Editing a nanobody against YhbY

The target is the bacterial ribosome assembly RNA-binding protein YhbY: MLTSKQRSNLKALAANLQPVAQVGKGGVNENMVKSLSDALEARELIKISVLTNAENEAKETGAALAEALKADCVAVIGRKVILYRRSSRKDFEHVEF

The starting nanobody, numbered sequentially along the chain, is: QVQLVESGGALVQPGGSLRLSCAASGFTFSILVMRWYRQAPGKEREWVAGMYGYNGDTSYEDSVKGRFTISRDDARNTVYLQMNSLKPEDTAVYYCNVFGSRRYWGQGTQVTVSS

Predicted structure:
């Protein structure tokens, strides 16, 4: 579980990230979760947009994604969700925070 | 209407086996996480086993590791708990829990391990 300091540091690192995916009317499904898992393995820290036509609010979507992915929901800012998960790839240069 | 119906609970002797089933119906969403919980008389409900949909990873409470196996049949929209080497301490009502857009619980099935 991330501490408040760790969340603040990760939030700062994520400030200028472009969203890697959008959650829309179809909501969160298994194929999206698989795709986001690949993104987390590649980048560890990602941003997702929750569209205005989405089934659930951004906070609820962030919580659902974090649970389904074994990830941390770093922050929800407006309609952006920031997720972190340490990559399992060998020789990966991990994000320091 | 979303429904989870557990079945397979029974009275069994120590050392025996049971397979619990959790049939899910009425879903308009993806099931993302599947879990089994149990509640013994006079105790709080406790987590037993879980499975993540996206990669199939499973996890178990320490006292059931090696004895219990969670699995699923996507074609039948059913989650299973295979319970082997049952002990009197496993006596409880077993509950299925699934997570998708929200969390859903079944009504429970009674497992009794006794001579």
């Amino acid at each position: 579980m991330l501490t408040s300091k760790q969340r603040s540091n990760l939030k700062a690192l994520a400030a200028n990230l472009q969203p890697v995916a959008q959650v829309g009317k179809g909501g969160v499904n298994e194929n999206m979760v698989k795709s986001l898992s690949d993104a987390l393995e590649a980048r560890e820290l990602i941003k997702i947009s929750v569209l205005t036509n989405a089934e659930n609010e951004a906070k609820e979507t962030g919580a659902a994604l974090a649970e389904a992915l074994k990830a941390d929901c770093v922050a929800v800012i407006g309609r952006k969700v920031i997720l972190y998960r340490r990559s399992s790839r060998k020789d990966f240069e991990h994000v320091e925070f | 209407q979303v429904q989870l119906v557990e079945s397979g609970g029974a009275l069994v002797q120590p050392g025996g086996s049971l397979r619990l089933s959790c049939a899910a119906s009425g879903f308009t969403f993806s099931i993302l996480v599947m879990r089994w919980y149990r509640q013994a008389p006079g105790k709080e409900r406790e987590w037993v086993a879980g499975m993540y949909g996206y990669n199939g990873d499973t996890s178990y409470e320490d006292s059931v590791k090696g004895r219990f196996t969670i699995s699923r049949d996507d074609a039948r929209n059913t989650v299973y708990l295979q319970m082997n080497s049952l002990k009197p301490e496993d006596t409880a009502v077993y509950y299925c829990n699934v997570f998708g857009s929200r969390r859903y619980w079944g009504q429970g099935t009674q497992v009794t391990v006794s001579s």

All structures and binding outcomes here are computed, not measured.

1. Relative to the running best, so far the starting design, Tyr54His + Phe99Ile is predicted to disfavor complex formation. Tyr54 in CDR2 normally rests against target Val33, Lys34, Ser37, Ala68 and Leu69 and hydrogen-bonds to Glu30 and Arg85. Phe99 in CDR3 covers target Ala64 and Glu67. Both replacements are smaller and may fill these sites poorly, but the variant cannot be placed reliably and neither edit is isolated.

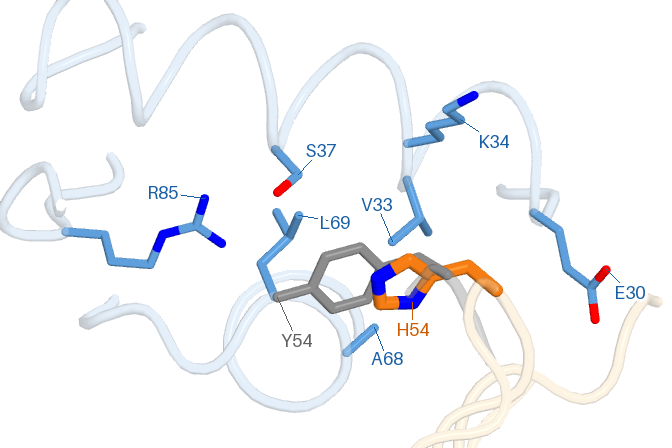
Tyr54His near target Val33, Ser37, Leu69 and Arg85, with the old side chain gray, the new one orange and target residues blue. Only one of the repeated predictions is pictured each time, with dashes for its possible hydrogen bonds; the text follows the consensus of the predictions, so the two can differ.

2. Carrying Tyr54Leu + Asp57Gly, the binder is predicted to bind far worse than the running best. Leucine lacks the tyrosine's ring and hydroxyl, and glycine cannot replace Asp57's salt bridge to target Lys70. Either CDR2 loss could matter, though no dependable binding mode emerges to check.

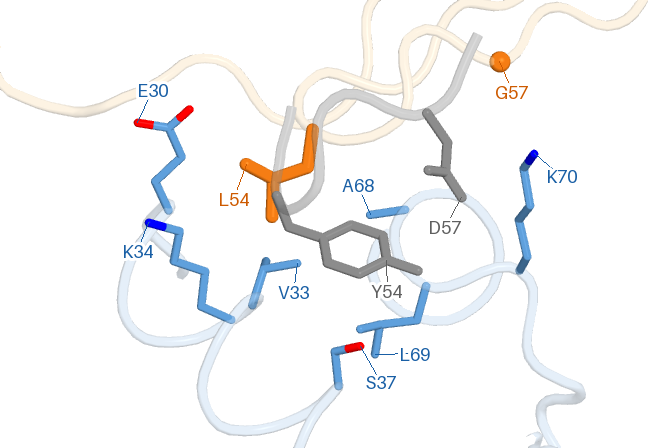
Tyr54Leu + Asp57Gly with target Val33, Ser37, Leu69 and Lys70.

3. Carrying Phe99Leu, the binder is expected to attach much more firmly. Leucine keeps the contacts with target Ala64 and Glu67, while CDR1 gains some: binder Leu32 reaches target Val28, and binder Val33 reaches Glu67 and Ala68. My inference is that trading the ring for leucine lets the neighboring loop settle closer to this helix. The edit is carried forward.

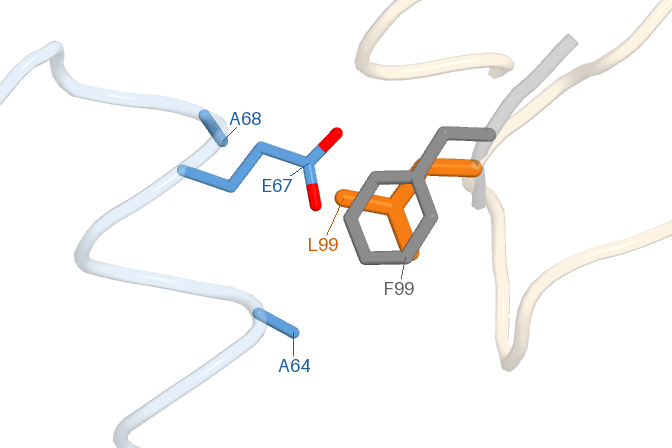
Phe99Leu beside target Ala64, Glu67 and Ala68.

4. If Phe29Asn + Leu32Tyr is tested, the prediction is that it comes out far behind the running best. In CDR1, Phe29 has no consistent partner, whereas Leu32 nestles among target Val28, Asn29 and Ala68. A tyrosine may be too bulky there, but the variant's placement is uncertain and Asn29 in the binder could also contribute.

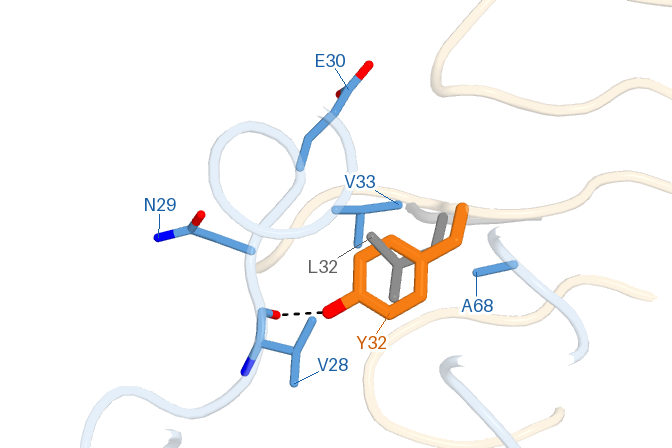
Leu32Tyr with target Val28, Asn29, Val33 and Ala68.

5. Relative to the running best, Tyr52Leu + Arg103Thr seems in the model to strongly disfavor complex formation. Tyr52 in CDR2 lies against target Ala68 and Lys70, which leucine only grazes. Binder Tyr54 and Asp57 also lose hold of Lys70, although Tyr54 gains a hydrogen bond to target Ser37. In CDR3, threonine gives up Arg103's salt bridge to target Glu67. The ring at 52 may organize the contacts around Lys70, but the two edits cannot be separated.

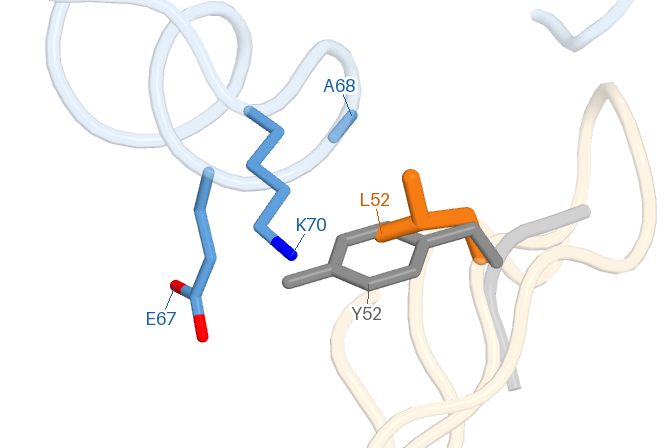
Tyr52Leu next to target Glu67, Ala68 and Lys70.

6. Carrying Leu99Ile, the binder is predicted to bind far worse than the running best. Isoleucine still touches target Ala64 and Glu67, yet binder Val33 loses Glu67 and Tyr54 loses target Lys70. Since these side chains are isomers, shape is the likely issue: branching next to the backbone may change how the binder sits on the helix.

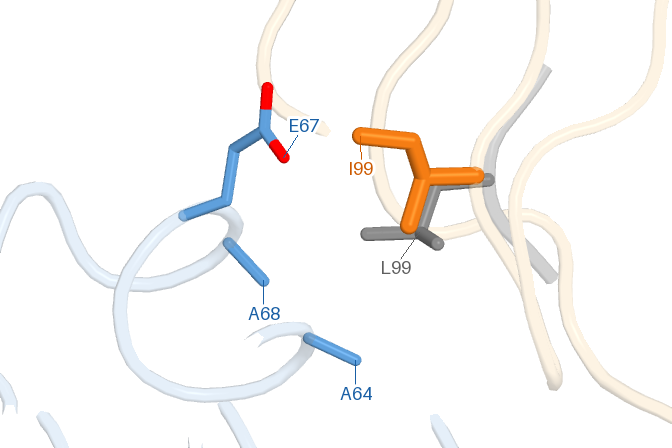
Leu99Ile beside target Ala64, Glu67 and Ala68.

7. Carrying Phe29Gly + Gly53Val, the binder is expected to attach more firmly. Where Phe29 had no regular contact, Gly29 makes a backbone hydrogen bond with target Gly26. Binder Ser30 pairs its backbone with target Val28, and Thr28 meets Gly26 and hydrogen-bonds to Glu55. In CDR2, Val53 leans on target Glu30, which glycine only brushed. Binder Leu32, Val33 and Tyr54 lose contact with target Asn29, Glu67 and Ala68, respectively. Glycine's flexibility plausibly lets CDR1 line up with the target loop, though the credit belongs to the pair, and both edits stay.

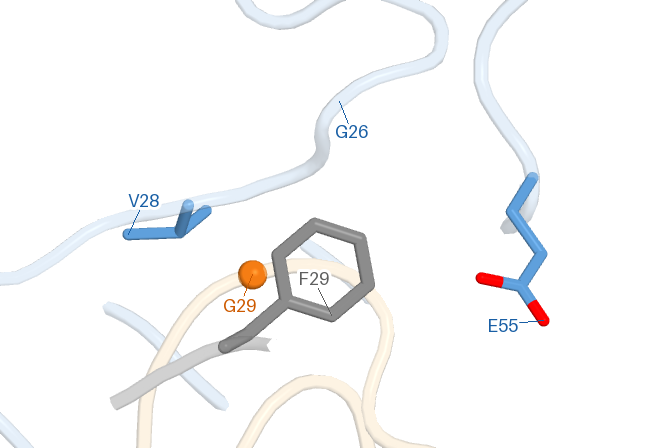
Phe29Gly with target Gly26, Val28 and Glu55.

8. If Val53Lys + Asn55Gln is tested, it should, by the model, come out far behind the running best. Val53 sits against target Glu30, and Asn55 just skims Lys70. Lysine near a glutamate looks attractive on paper, but both edits lengthen CDR2 side chains and may crowd the interface. With no trustworthy arrangement for the complex, that remains a guess.

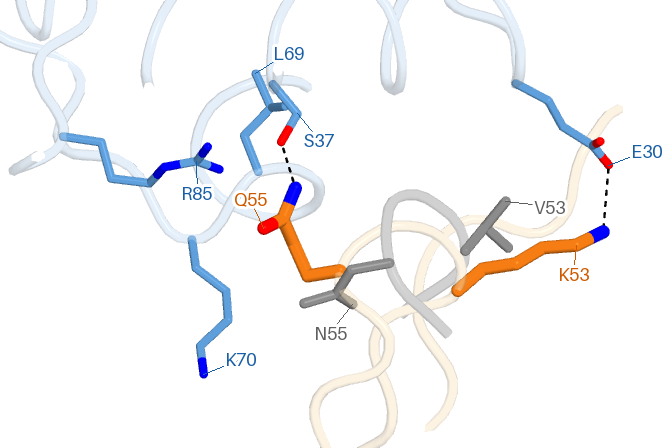
Val53Lys + Asn55Gln near target Glu30, Leu69, Lys70 and Arg85.

9. Relative to the running best, Gly100Ile + Ser101Asn is predicted to favor complex formation. Ser101 in CDR3 hydrogen-bonds only to target Asn56, whereas the longer asparagine amide contacts and hydrogen-bonds to both Asn56 and Glu60. Ile100 hardly reaches target Ala64, just like glycine. Binder Arg102 loses its bond to Asn56, and Thr28 and Ser30 lose packing against target Gly26 and Glu30. Asn101 looks the likelier contributor, but it is not tested alone. Both edits are carried forward.

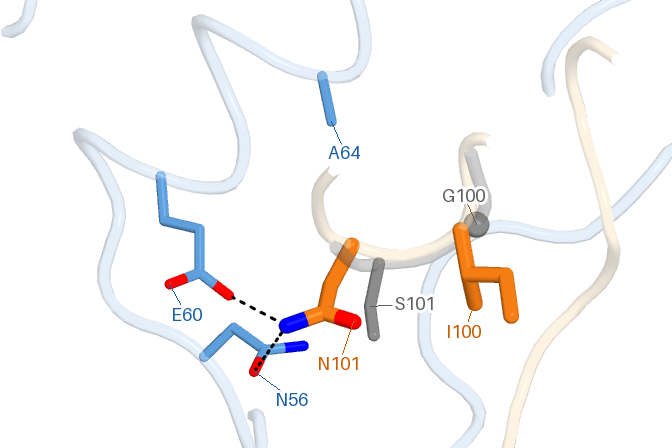
Gly100Ile + Ser101Asn with target Asn56, Glu60 and Ala64.

10. Carrying Thr28His + Ile100Phe, the binder is modelled as binding worse than the running best. Histidine drops Thr28's hydrogen bond to target Glu55, and the backbone bonds from binder Gly29 and Ser30 to target Gly26 and Val28 disappear. Phe100 stays as marginal to target Ala64 as isoleucine. New contacts from Leu32 to target Asn29 and from Tyr54 to Arg85 apparently do not make up for the disturbed CDR1 pairing.

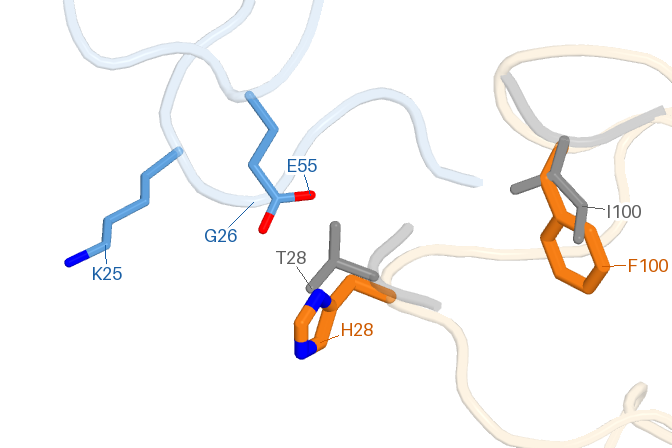
Thr28His + Ile100Phe, with target Lys25, Gly26 and Glu55 drawn.

11. Carrying Tyr52Phe, the binder is expected to attach about as firmly. Phenylalanine lies against target Ala68 and Lys70 just as tyrosine does, suggesting that the ring does the work and the hydroxyl is dispensable. The running best keeps Tyr52.

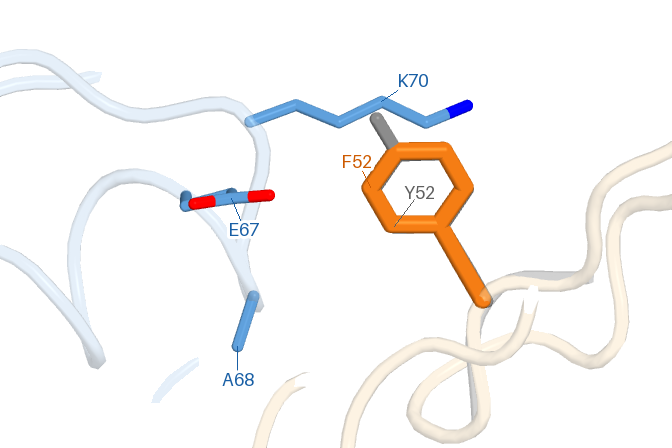
Tyr52Phe next to target Glu67, Ala68 and Lys70.

12. If Arg103Lys is tested, it is predicted to come out about level with the running best. Lysine preserves the salt bridge to target Glu67 and adds some packing against it, so arginine's guanidinium seems to offer nothing special. Arg103 stays.

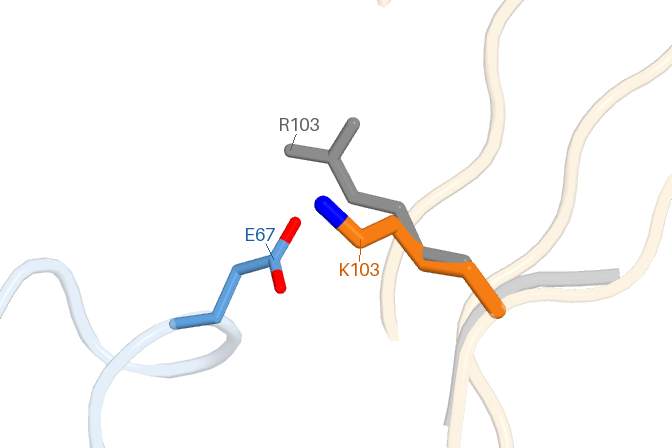
Arg103Lys beside target Glu67.

13. Relative to the running best, Asn55Val + Arg103Ser is computed to strongly disfavor complex formation. Valine puts a branched, nonpolar group in CDR2 where asparagine lightly touches target Lys70, and serine removes the charge pairing with Glu67. The model finds no convincing fit, so contacts cannot tell us which edit matters.

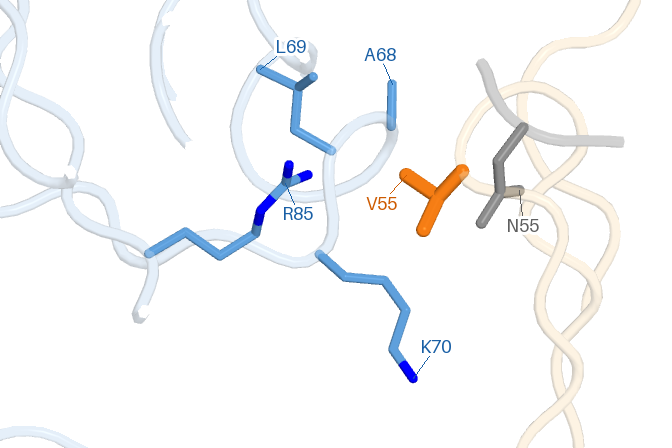
Asn55Val near target Ala68, Leu69, Lys70 and Arg85.

14. Carrying Arg103Glu, the binder is predicted to bind much like the running best. This is surprising, because the salt bridge to target Glu67 gives way to two negative charges close together. That bridge evidently contributes little in the model. The losses in rounds 5 and 13 may therefore owe more to Tyr52Leu and Asn55Val, although threonine and serine at 103 are never tried alone. Arg103 is retained.

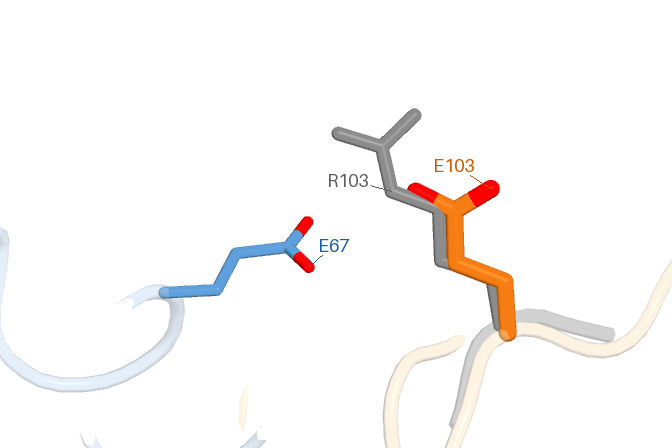
Arg103Glu beside target Glu67.

15. Carrying Val53Pro, the binder is expected to attach less firmly. Proline still contacts target Glu30, but neighboring Tyr54 loses Leu69 and Lys70 while picking up Lys34. Binder Leu32 also loses target Val33, and Ser30 gains packing against Glu30. Proline's constrained backbone probably shifts CDR2 and the tyrosine with it.

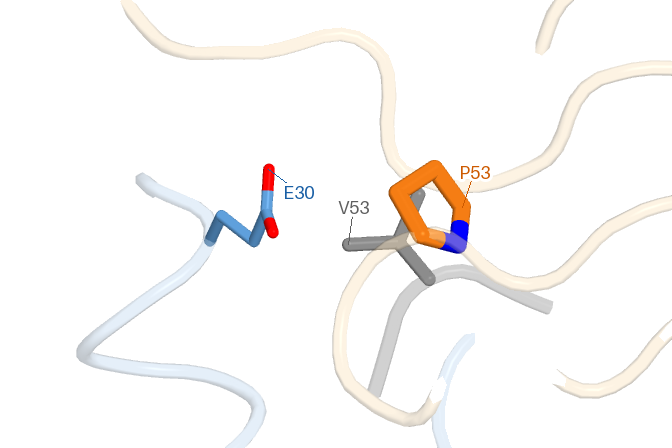
Val53Pro against target Glu30.

16. If Gly29Val + Leu99Glu is tested, it is predicted to come out far behind the running best. Valine restricts the backbone where Gly29 bonds to target Gly26. Glutamate brings a negative charge to the spot where leucine covers target Ala64, Glu67 and Ala68, a largely nonpolar patch with an acid of its own. Either could be costly, and the variant's position on the target remains unresolved.

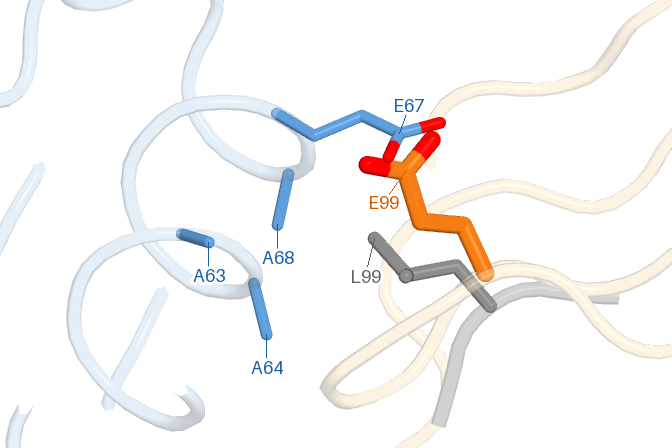
Leu99Glu, laid onto the earlier design's pose, with target Ala63, Ala64, Glu67 and Ala68.

17. Relative to the running best, Asp57Glu + Asn101Gly seems in the model to disfavor complex formation. Glu57 keeps the salt bridge to target Lys70, but Gly101 forfeits the hydrogen bonds to Asn56 and Glu60. Binder Arg102 gains a salt bridge to Glu60 and Ser30 gains packing against Glu30, while Tyr52 loses target Ala68. Losing the amide is the more obvious explanation, though the longer acid may play a part.

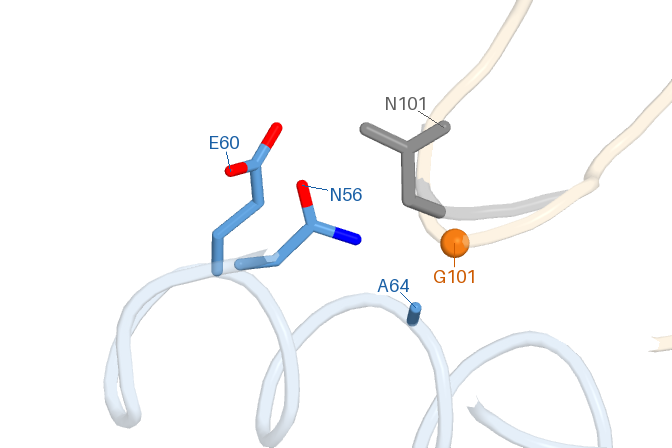
Asn101Gly with target Asn56, Glu60 and Ala64.

The best design overall comes from round 9 and carries Phe29Gly + Gly53Val + Phe99Leu + Gly100Ile + Ser101Asn. It is predicted to bind far better than the start, with a confidently modelled interface. Its sequence is: QVQLVESGGALVQPGGSLRLSCAASGFTGSILVMRWYRQAPGKEREWVAGMYVYNGDTSYEDSVKGRFTISRDDARNTVYLQMNSLKPEDTAVYYCNVLINRRYWGQGTQVTVSS

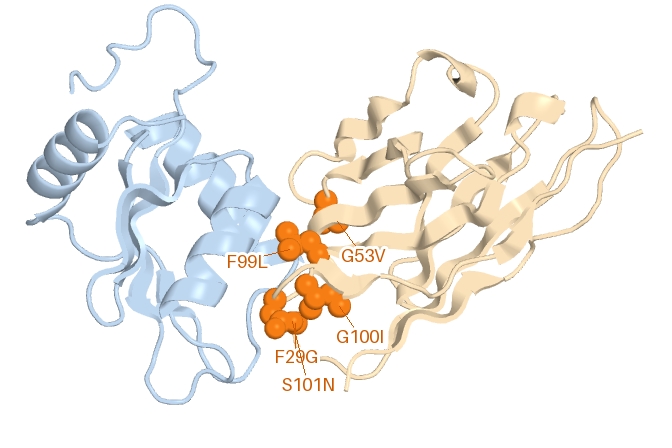
The final complex, with the target pale blue, the binder pale orange and side chains that differ from the start as orange spheres.

For this target, the predictions favor close-fitting nonpolar side chains along the helix bearing Ala64, Glu67 and Ala68. The clearest preference is leucine at binder position 99, well ahead of phenylalanine or isoleucine, with Leu32 and Val33 alongside. In CDR2, they favor an aromatic ring at 52 against target Ala68 and Lys70, valine over proline at 53, and keeping Tyr54 against target Val33, Ser37, Leu69 and Lys70.

Around that core, the favored design pairs the backbone of Gly29 and Ser30 with target Gly26 and Val28, bonds Thr28 to Glu55, and uses the Asn101 amide to reach Asn56 and Glu60. The support for these choices, as for Tyr54, comes from paired edits. Binder Arg35, Asp57 and framework Arg72 form salt bridges with target Glu67, Lys70 and Glu30, respectively, but none is tested alone, and the charge at 103 appears to matter little.

The predictions argue against isoleucine at 99 and proline at 53. More tentatively, they discourage a charge at 53 or 99, extra bulk at 28 or 32, removing the rings at 52 and 54, and replacing Asn55.